Client: The target is mouse WD repeat-containing protein 54 (Wdr54): MFRRERSIPLRSSAAALSNNLSVLQLPARDLTHFGVVHGPSAQLLSAAPEGVPLAQRQLHVKEGAGVSPPLITQVHWCVLPFRVLLVLTSHRGIQMYESDGSVMVYWHALDSGDASSVQAMFARGIAASVHFICVGTCSGRVLVFDIPAKGPNIVLSEELAGHQTPITDIATERAQGQDGVADMVTADDSGVLCVWRSGPEFTLLTRIPGFGVPCPSVQLWQGIVAAGYGNGQVRLYDASTGALHVQISAHARTISALDLAPEVGKLLSAAEDTFVHIWKLNRNPESGSIEVEHCHGECISDTQVCGARFCDPLGSSFAVTGYDLAEILRFGTV

The starting nanobody is: EVQLLESGGGEVQPGGSLRLSCAASGFTFSSYEMSWYRQAPGKQREWVSHIRSGGQTNYAESVKGRFTISRDNAKNTLYLQMSSLRAEDTAVYYCARYSDWMAIEMDVWGQGTLVTVKP

In silico complex, binder last:
């Protein structure tokens, strides 16, 4: 079904971080942009099927007055109705760029040394929700930025309280929505999940309690919350009720990435156990029960998988990053 | 200044053919990726076809097998050969340029040329 394709060289290896690979799919150009994190830098690359990367760019943690280490946690393309921003989170704060990474348009500092010397601050977890960009923090607060259609007048408009441990990941509904409303899921280091609805103020719809295991990666699709946990479980919840429908012992170690191909309902899970699995999600039309089918398993050459993403909306290809691996691996169907 | 000028539009019967041209000036045409878009009355602008600076092409599913995009770098001209035309191909056709390899938006558009497929 899937076969190994030409890899994309990296200047350095991928960091041992969950969700350290991000993609922007450009199907009309038959092109994918990749973002990969290692320490104080993120590498941006673009690749087409006919060749190696067309060009590369590096982004760096902003120099600041604080004492926080210069470590990036995530990079992500936030696709809004009227613009695309590239967002970088770190131990120093939040950097927002034009979509090509060429110009920083916004900076939000997280000062860790002014109020207390006890805790390092960091941001982690990035998603776009309608015209908002939401970013998690180590306190469990989620910062909501109101993004204008043009220009740099970005405003911190809201802080969401639903978590008491560091945010690990944020995801917005992948199914096409209506009326400018989007649901969003946030996850934390204790395994708590919160489902929110965007609006003039964000509304908490559902809180799903944790069970003492971190949730590094989440996805939301057609009202299904897919959560990947530190014990290798994938769990599928109904977003409106919080009811657990499916629990899969999918991996032997921490899940480091989940992704979803929204046009076909395929879920990708990847873990430190060196495996990538692809699952098909459905709802039973009569009962409303969430169902899952295993589609594919891929072993990644004895490396801990740090990131994995589909490269197209149909789930016909995916890319993988691994700890100490100085290349992005690619896989495609016949 | 950078300019794109489309031509070759007109009226044609179903099953007919037309060739659109887009004359480019004010930039190094051979270095840029180019696309055709179209906009039917009352509808949003939609992507039709794309060509890289190196000649690799891609097409929207609705036009595959009927339309061919090409470029002549010596003449600074982009082409769209349209065949087996249907009523639903009636639209204003635009050529457009990407700003660079990382771009997700077109930075220059032509004024468009009207194609009408009459029953």
């Amino acid at each position: 079904m899937f076969r190994r394709e030409r890899s994309i060289p990296l200047r350095s290896s991928a960091a041992a971080l969950s969700n350290n690979l991000s993609v922007l799919q450009l199907p009309a150009r038959d092109l994918t942009h990749f973002g990969v994190v290692h320490g104080p830098s993120a590498q941006l690359l673009s690749a087409a099927p006919e060749g190696v990367p067309l060009a590369q760019r590096q982004l760096h943690v902003k120099e600041g007055a604080g004492v926080s280490p210069p470590l990036i946690t995530q990079v992500h393309w936030c696709v809004l109705p009227f613009r695309v921003l590239l967002v970088l989170t770190s131990h120093r704060g939040i950097q927002m760029y034009e979509s090509d990474g060429s110009v920083m348009v916004y900076w939000h500092a997280l000062d860790s040394g002014d109020a207390s010397s006890v805790q390092a601050m960091f941001a982690r977890g990035i998603a776009a929700s309608v015209h908002f960009i939401c970013v998690g923090t180590c306190s469990g607060r989620v910062l909501v930025f109101d993004i204008p259609a043009k220009g740099p007048n970005i405003v911190l408009s809201e802080e969401l309280a639903g978590h008491q441990t560091p945010i690990t990941d944020i995801a917005t509904e992948r199914a096409q929505g209506q009326d400018g409303v989007a649901d969003m899921v946030t996850a934390d280091d204790s395994g708590v999940l919160c489902v929110w609805r965007s609006g003039p103020e964000f509304t908490l719809l559902t809180r799903i309690p944790g069970f003492g295991v971190p949730c590094p990666s989440v996805q939301l699709w057609q009202g299904i919350v897919a959560a990947g946990y530190g014990n290798g479980q994938v769990r599928l919840y109904d977003a409106s009720t919080g009811a657990l429908h499916v629990q899969i012992s999918a991996h032997a170690r921490t899940i480091s990435a989940l992704d979803l191909a929204p046009e076909v309902g395929k879920l990708l899970s990847a873990a430190e156990d060196t495996f990538v699995h692809i699952w098909k999600l459905n709802r039973n039309p009569e009962s409303g029960s969430i169902e899952v089918e295993h589609c594919h398993g891929e072993c990644i050459s004895d490396t801990q998988v740090c990131g994995a993403r589909f490269c197209d909306p149909l789930g016909s290809s995916f890319a993988v990053t691994g700890y100490d691996l100085a290349e992005i691996l690619r896989f495609g169907t016949v | 200044e950078v300019q794109l000028l489309e031509s070759g539009g007109g009226e044609v019967q179903p099953g007919g053919s037309l060739r659109l041209s887009c004359a480019a000036s004010g930039f190094t045409f051979s270095s840029y990726e180019m696309s055709w878009y179209r906009q039917a009355p009352g509808k949003q602008r939609e992507w039709v076809s794309h060509i890289r600076s190196g000649g690799q092409t891609n097409y929207a599913e609705s036009v595959k097998g009927r339309f061919t995009i090409s470029r002549d770098n010596a003449k600074n001209t982009l082409y769209l050969q349209m065949s087996s035309l249907r009523a639903e191909d009636t639209a204003v056709y635009y050529c457009a340029r990407y700003s660079d390899w990382m771009a997700i938006e077109m930075d220059v558009w032509g004024q468009g040329t009207l194609v009408t497929v009459k029953p």

How does it sit?

Consultant: With each chain numbered sequentially, it centres on target Arg29. Binder Glu33 forms a salt bridge with that arginine, His50 and Tyr98 rest against it, and the CDR3 backbone hydrogen bonds to it. CDR2 holds the nearby target backbone, while CDR3 side chains lie against the target's strands. All structures and effects here are computed, not measured, and rest on a model's assessment of the predicted interface.

Client: What happens with arginine in place of Glu33, in CDR1?

Consultant: It is a far poorer predicted binder. The acid that pairs with target Arg29 becomes a positive charge, which probably repels it, and no reliable pose emerges.

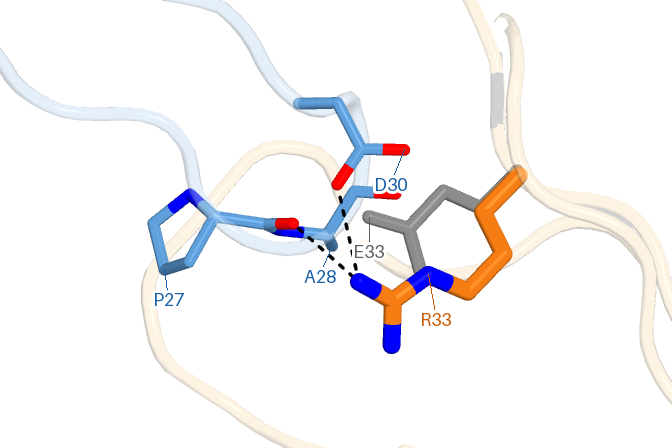
Arginine (orange) in place of Glu33 (gray, old binder overlaid on the new pose), with target Pro27, Ala28 and Asp30 in blue. Here and below, any dashes link polar atoms that lie close in one sampled model; the text counts only contacts that most of the models share.

Client: And valine in place of Arg52, in CDR2?

Consultant: The predicted effect is strongly negative. Arginine hydrogen bonds to the backbone of target Arg29 and Asp30 and pairs with target Glu50. A short, nonpolar side chain can do neither, and the binder's placement becomes uncertain.

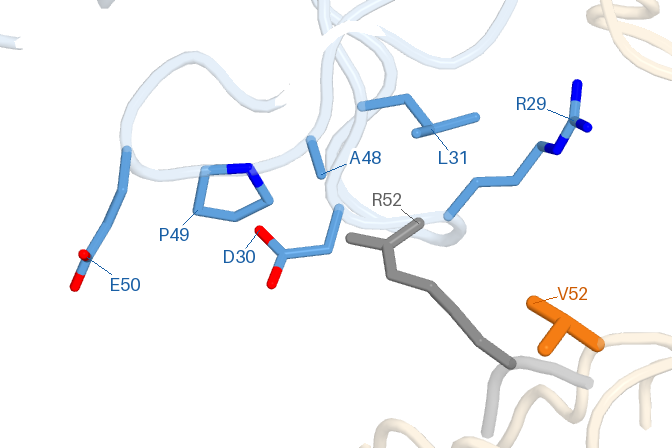
Valine in place of Arg52, with target Arg29, Asp30 and Glu50.

Client: What about histidine in place of Met102, in CDR3?

Consultant: That gives a much poorer predicted binder. Methionine lies against target His33, Leu44 and Asp100. A polar ring may suit that site badly, though there is no dependable pose to interpret.

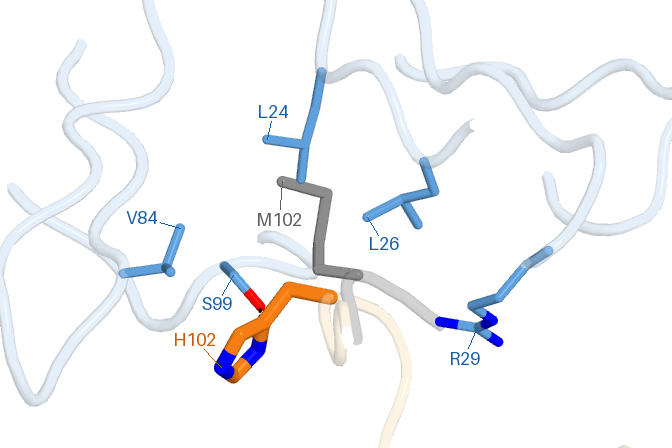
Histidine in place of Met102, old binder overlaid, with target Leu24, Leu26 and Val84.

Client: And tryptophan in place of Met102?

Consultant: The predicted effect is large and positive, so this becomes the template, the design that later changes build on. Tryptophan keeps methionine's contacts, including a backbone hydrogen bond to target His33, and adds target Leu45, Ser46, Ala55, Gln56 and Arg57. Its broad rings seem to fill the site more completely. Nearby, binder Trp101 gives up target Leu45 and Ser46, and binder Asp100 gains a backbone hydrogen bond to target Arg29.

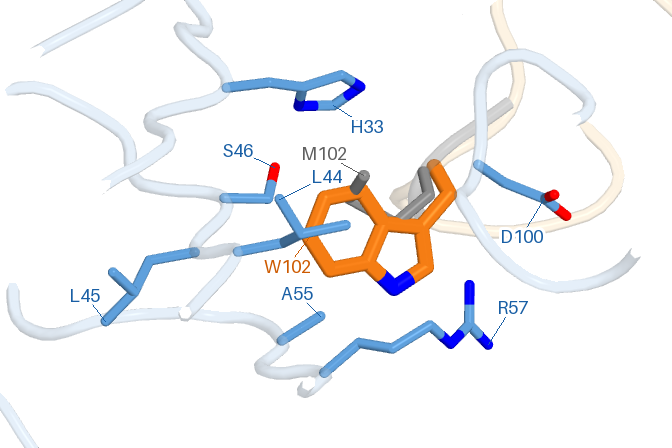
Tryptophan in place of Met102, with target His33, Leu44, Ser46 and Arg57.

Client: How does glutamate in place of Trp102 fare?

Consultant: It is a far poorer predicted binder than the template, with no trustworthy pose. A smaller, charged side chain presumably cannot replace the rings' extensive packing.

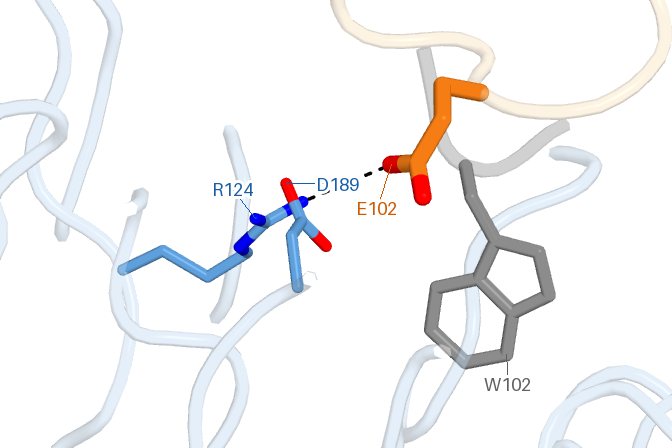
Glutamate in place of Trp102, old binder overlaid, with target Arg124 and Asp189.

Client: What of phenylalanine in place of Trp101?

Consultant: The predicted effect is probably negative, so the template stays. Both residues touch target Leu54 and bond through their backbone to target Arg29. Phenylalanine adds target Ala55, but binder Asp100 now sits near target Asp100, and those like charges may carry a cost.

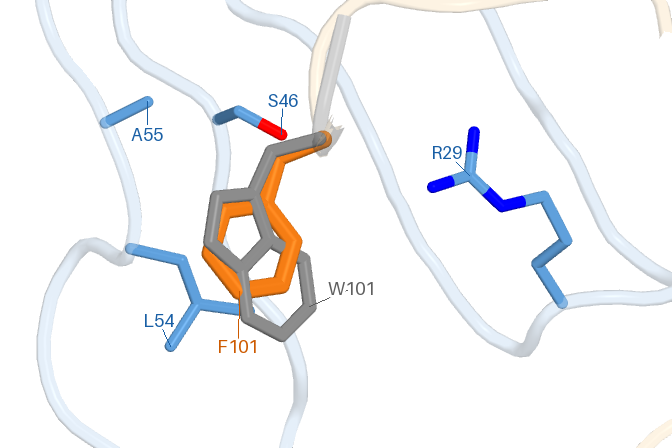
Phenylalanine in place of Trp101, with target Arg29, Leu54 and Ala55.

Client: And tyrosine in place of Trp101?

Consultant: This is a better predicted binder, and Tyr101 joins Trp102 in the template. The contacts with target Arg29 and Leu54 are unchanged, so they do not explain the gain.

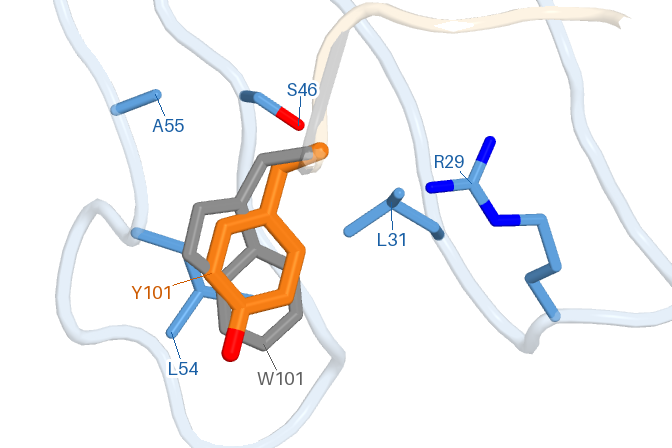
Tyrosine in place of Trp101, with target Arg29, Leu31 and Leu54.

Client: In CDR2, what does asparagine in place of Gln56 do?

Consultant: The predicted effect is neutral, and the change is not kept. Either amide hydrogen bonds to target Glu50, so the shorter reach seems to matter little.

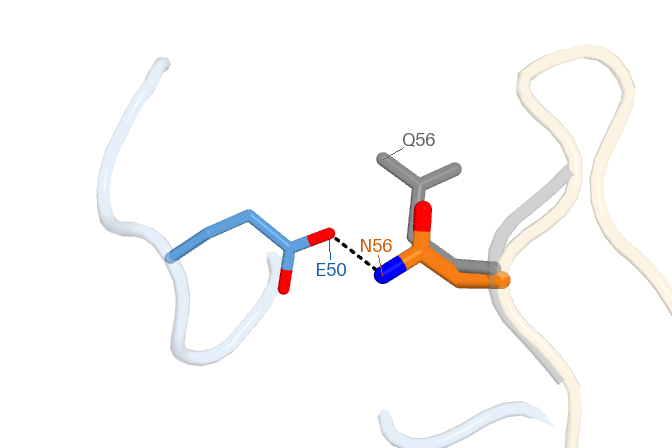
Asparagine in place of binder Gln56, with target Glu50.

Client: How about threonine in place of His50, also in CDR2?

Consultant: This round yields a poorer predicted binder. Threonine trades histidine's packing against target Arg29 for a hydrogen bond to the backbone of target Ala28. Binder Asn58 loses its own bond there, and binder Arg52 its salt bridge, losses that apparently outweigh the new contacts.

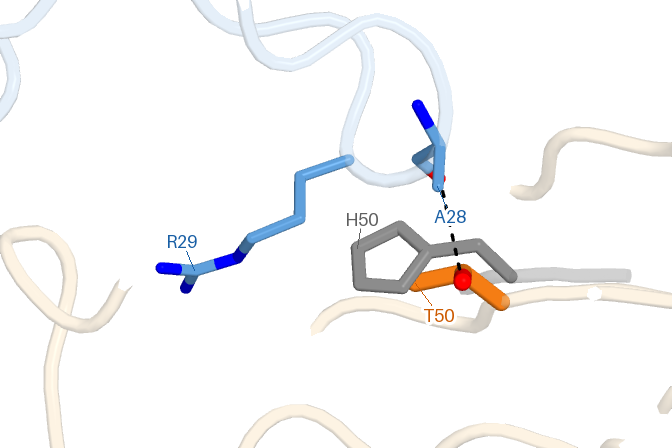
Threonine in place of His50, with target Ala28 and Arg29.

Client: And aspartate in place of the binder's Gln56?

Consultant: The predicted effect is sharply negative. The hydrogen bond to target Glu50 disappears, as does binder Arg52's salt bridge to it, and aspartate finds no stable partner. Repulsion between the two acids is a likely cause.

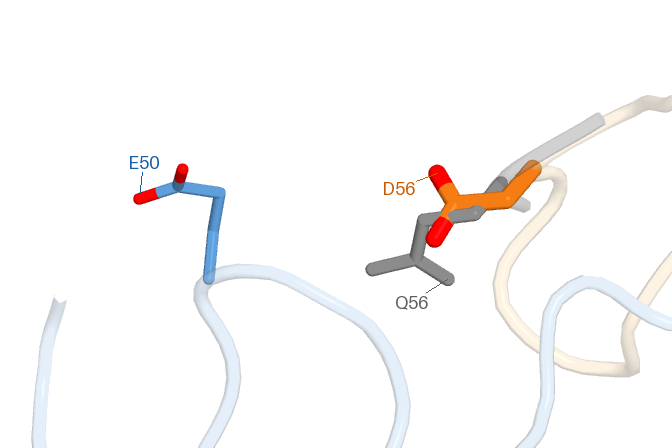
Aspartate in place of binder Gln56, with target Glu50.

Client: What about histidine in place of that same Gln56?

Consultant: It makes a better predicted binder and enters the template. The hydrogen bond moves from target Glu50 to target Asp30, which the ring may be better shaped to reach.

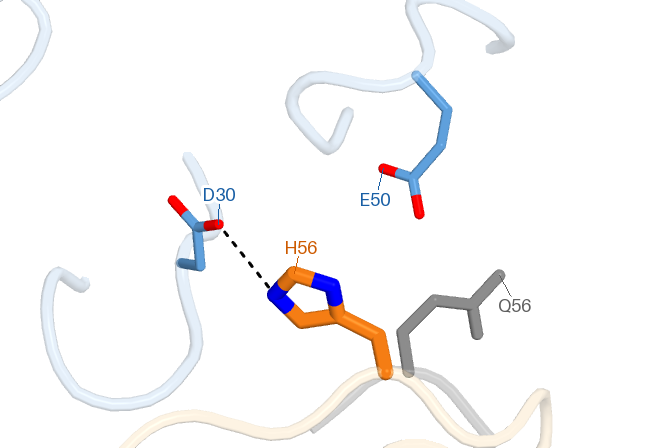
Histidine in place of binder Gln56, with target Asp30 and Glu50.

Client: In CDR3, what follows from isoleucine in place of Ala103?

Consultant: A much poorer predicted binder. The backbone bond to target Arg29 survives, but neighbouring Trp102 loses its bond to target His33. The branched side chain may push the loop out of position.

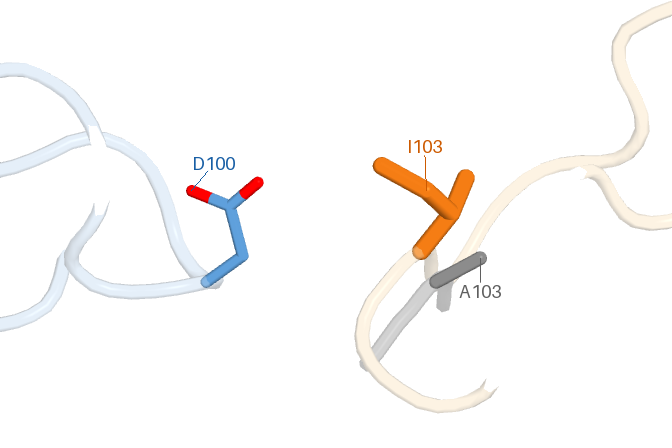
Isoleucine in place of Ala103, with target Asp100.

Client: And tyrosine in place of Trp102?

Consultant: The predicted effect is heavily negative. Tryptophan spans target residues from His33 to Arg57, whereas tyrosine yields no convincing pose. Being aromatic is apparently not enough here.

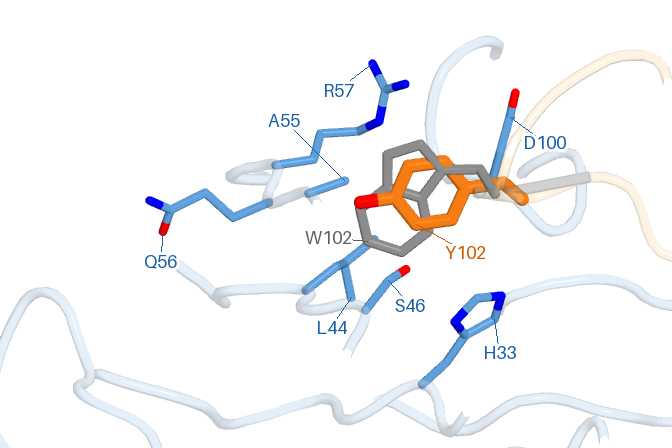
Tyrosine in place of Trp102, with target His33, Leu44 and Arg57.

Client: What does arginine in place of Trp102 give?

Consultant: It is a far poorer predicted binder. Of tryptophan's packing partners only target Ala55 remains, and the new charge lies near target Arg57, probably adding repulsion. Binder Asp100 also loses its bond to target Arg29.

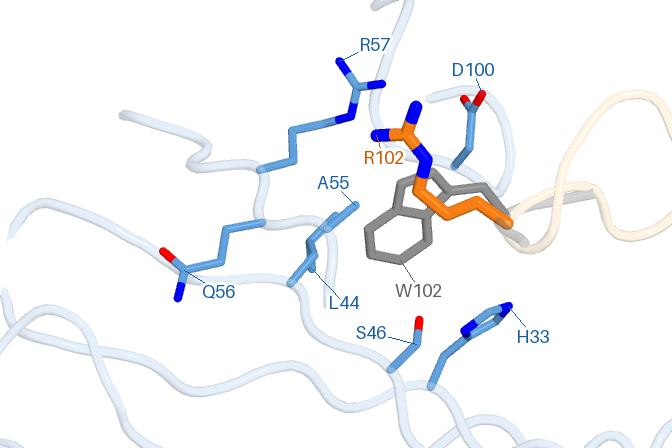
Arginine in place of Trp102, with target His33, Ala55 and Arg57.

Client: Which design comes out best overall?

Consultant: The template carrying His56, Tyr101 and Trp102, a far better predicted binder than the start, with a confidently modelled interface: EVQLLESGGGEVQPGGSLRLSCAASGFTFSSYEMSWYRQAPGKQREWVSHIRSGGHTNYAESVKGRFTISRDNAKNTLYLQMSSLRAEDTAVYYCARYSDYWAIEMDVWGQGTLVTVKP

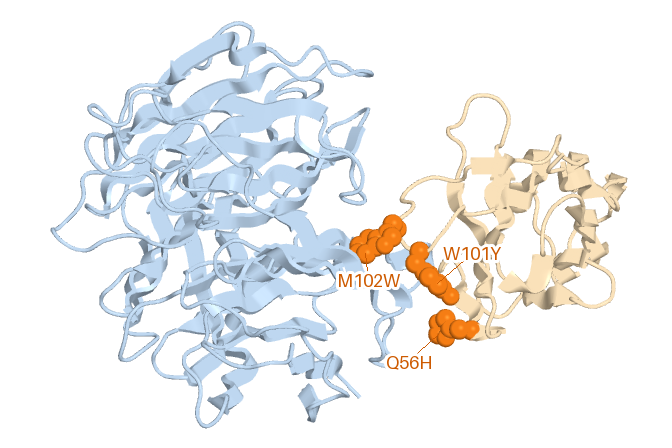
The final complex, with the target pale blue, the binder pale orange, and binder His56, Tyr101 and Trp102 as orange spheres.

Client: So what does this target want from a binder?

Consultant: The predictions favor surrounding target Arg29 with an acid at binder position 33, the rings of His50 and Tyr98, and the CDR3 backbone, while Arg52 and Asn58 hydrogen bond to the target backbone. At binder position 102 they favor tryptophan over every alternative tried, flanked by tyrosine at 101 and a small alanine at 103. Histidine does best at 56, facing the target's acids. They argue against positive charge at binder positions 33 and 102, negative charge at 56 and 102, shorter side chains at 50 and 52, and branched bulk at 103.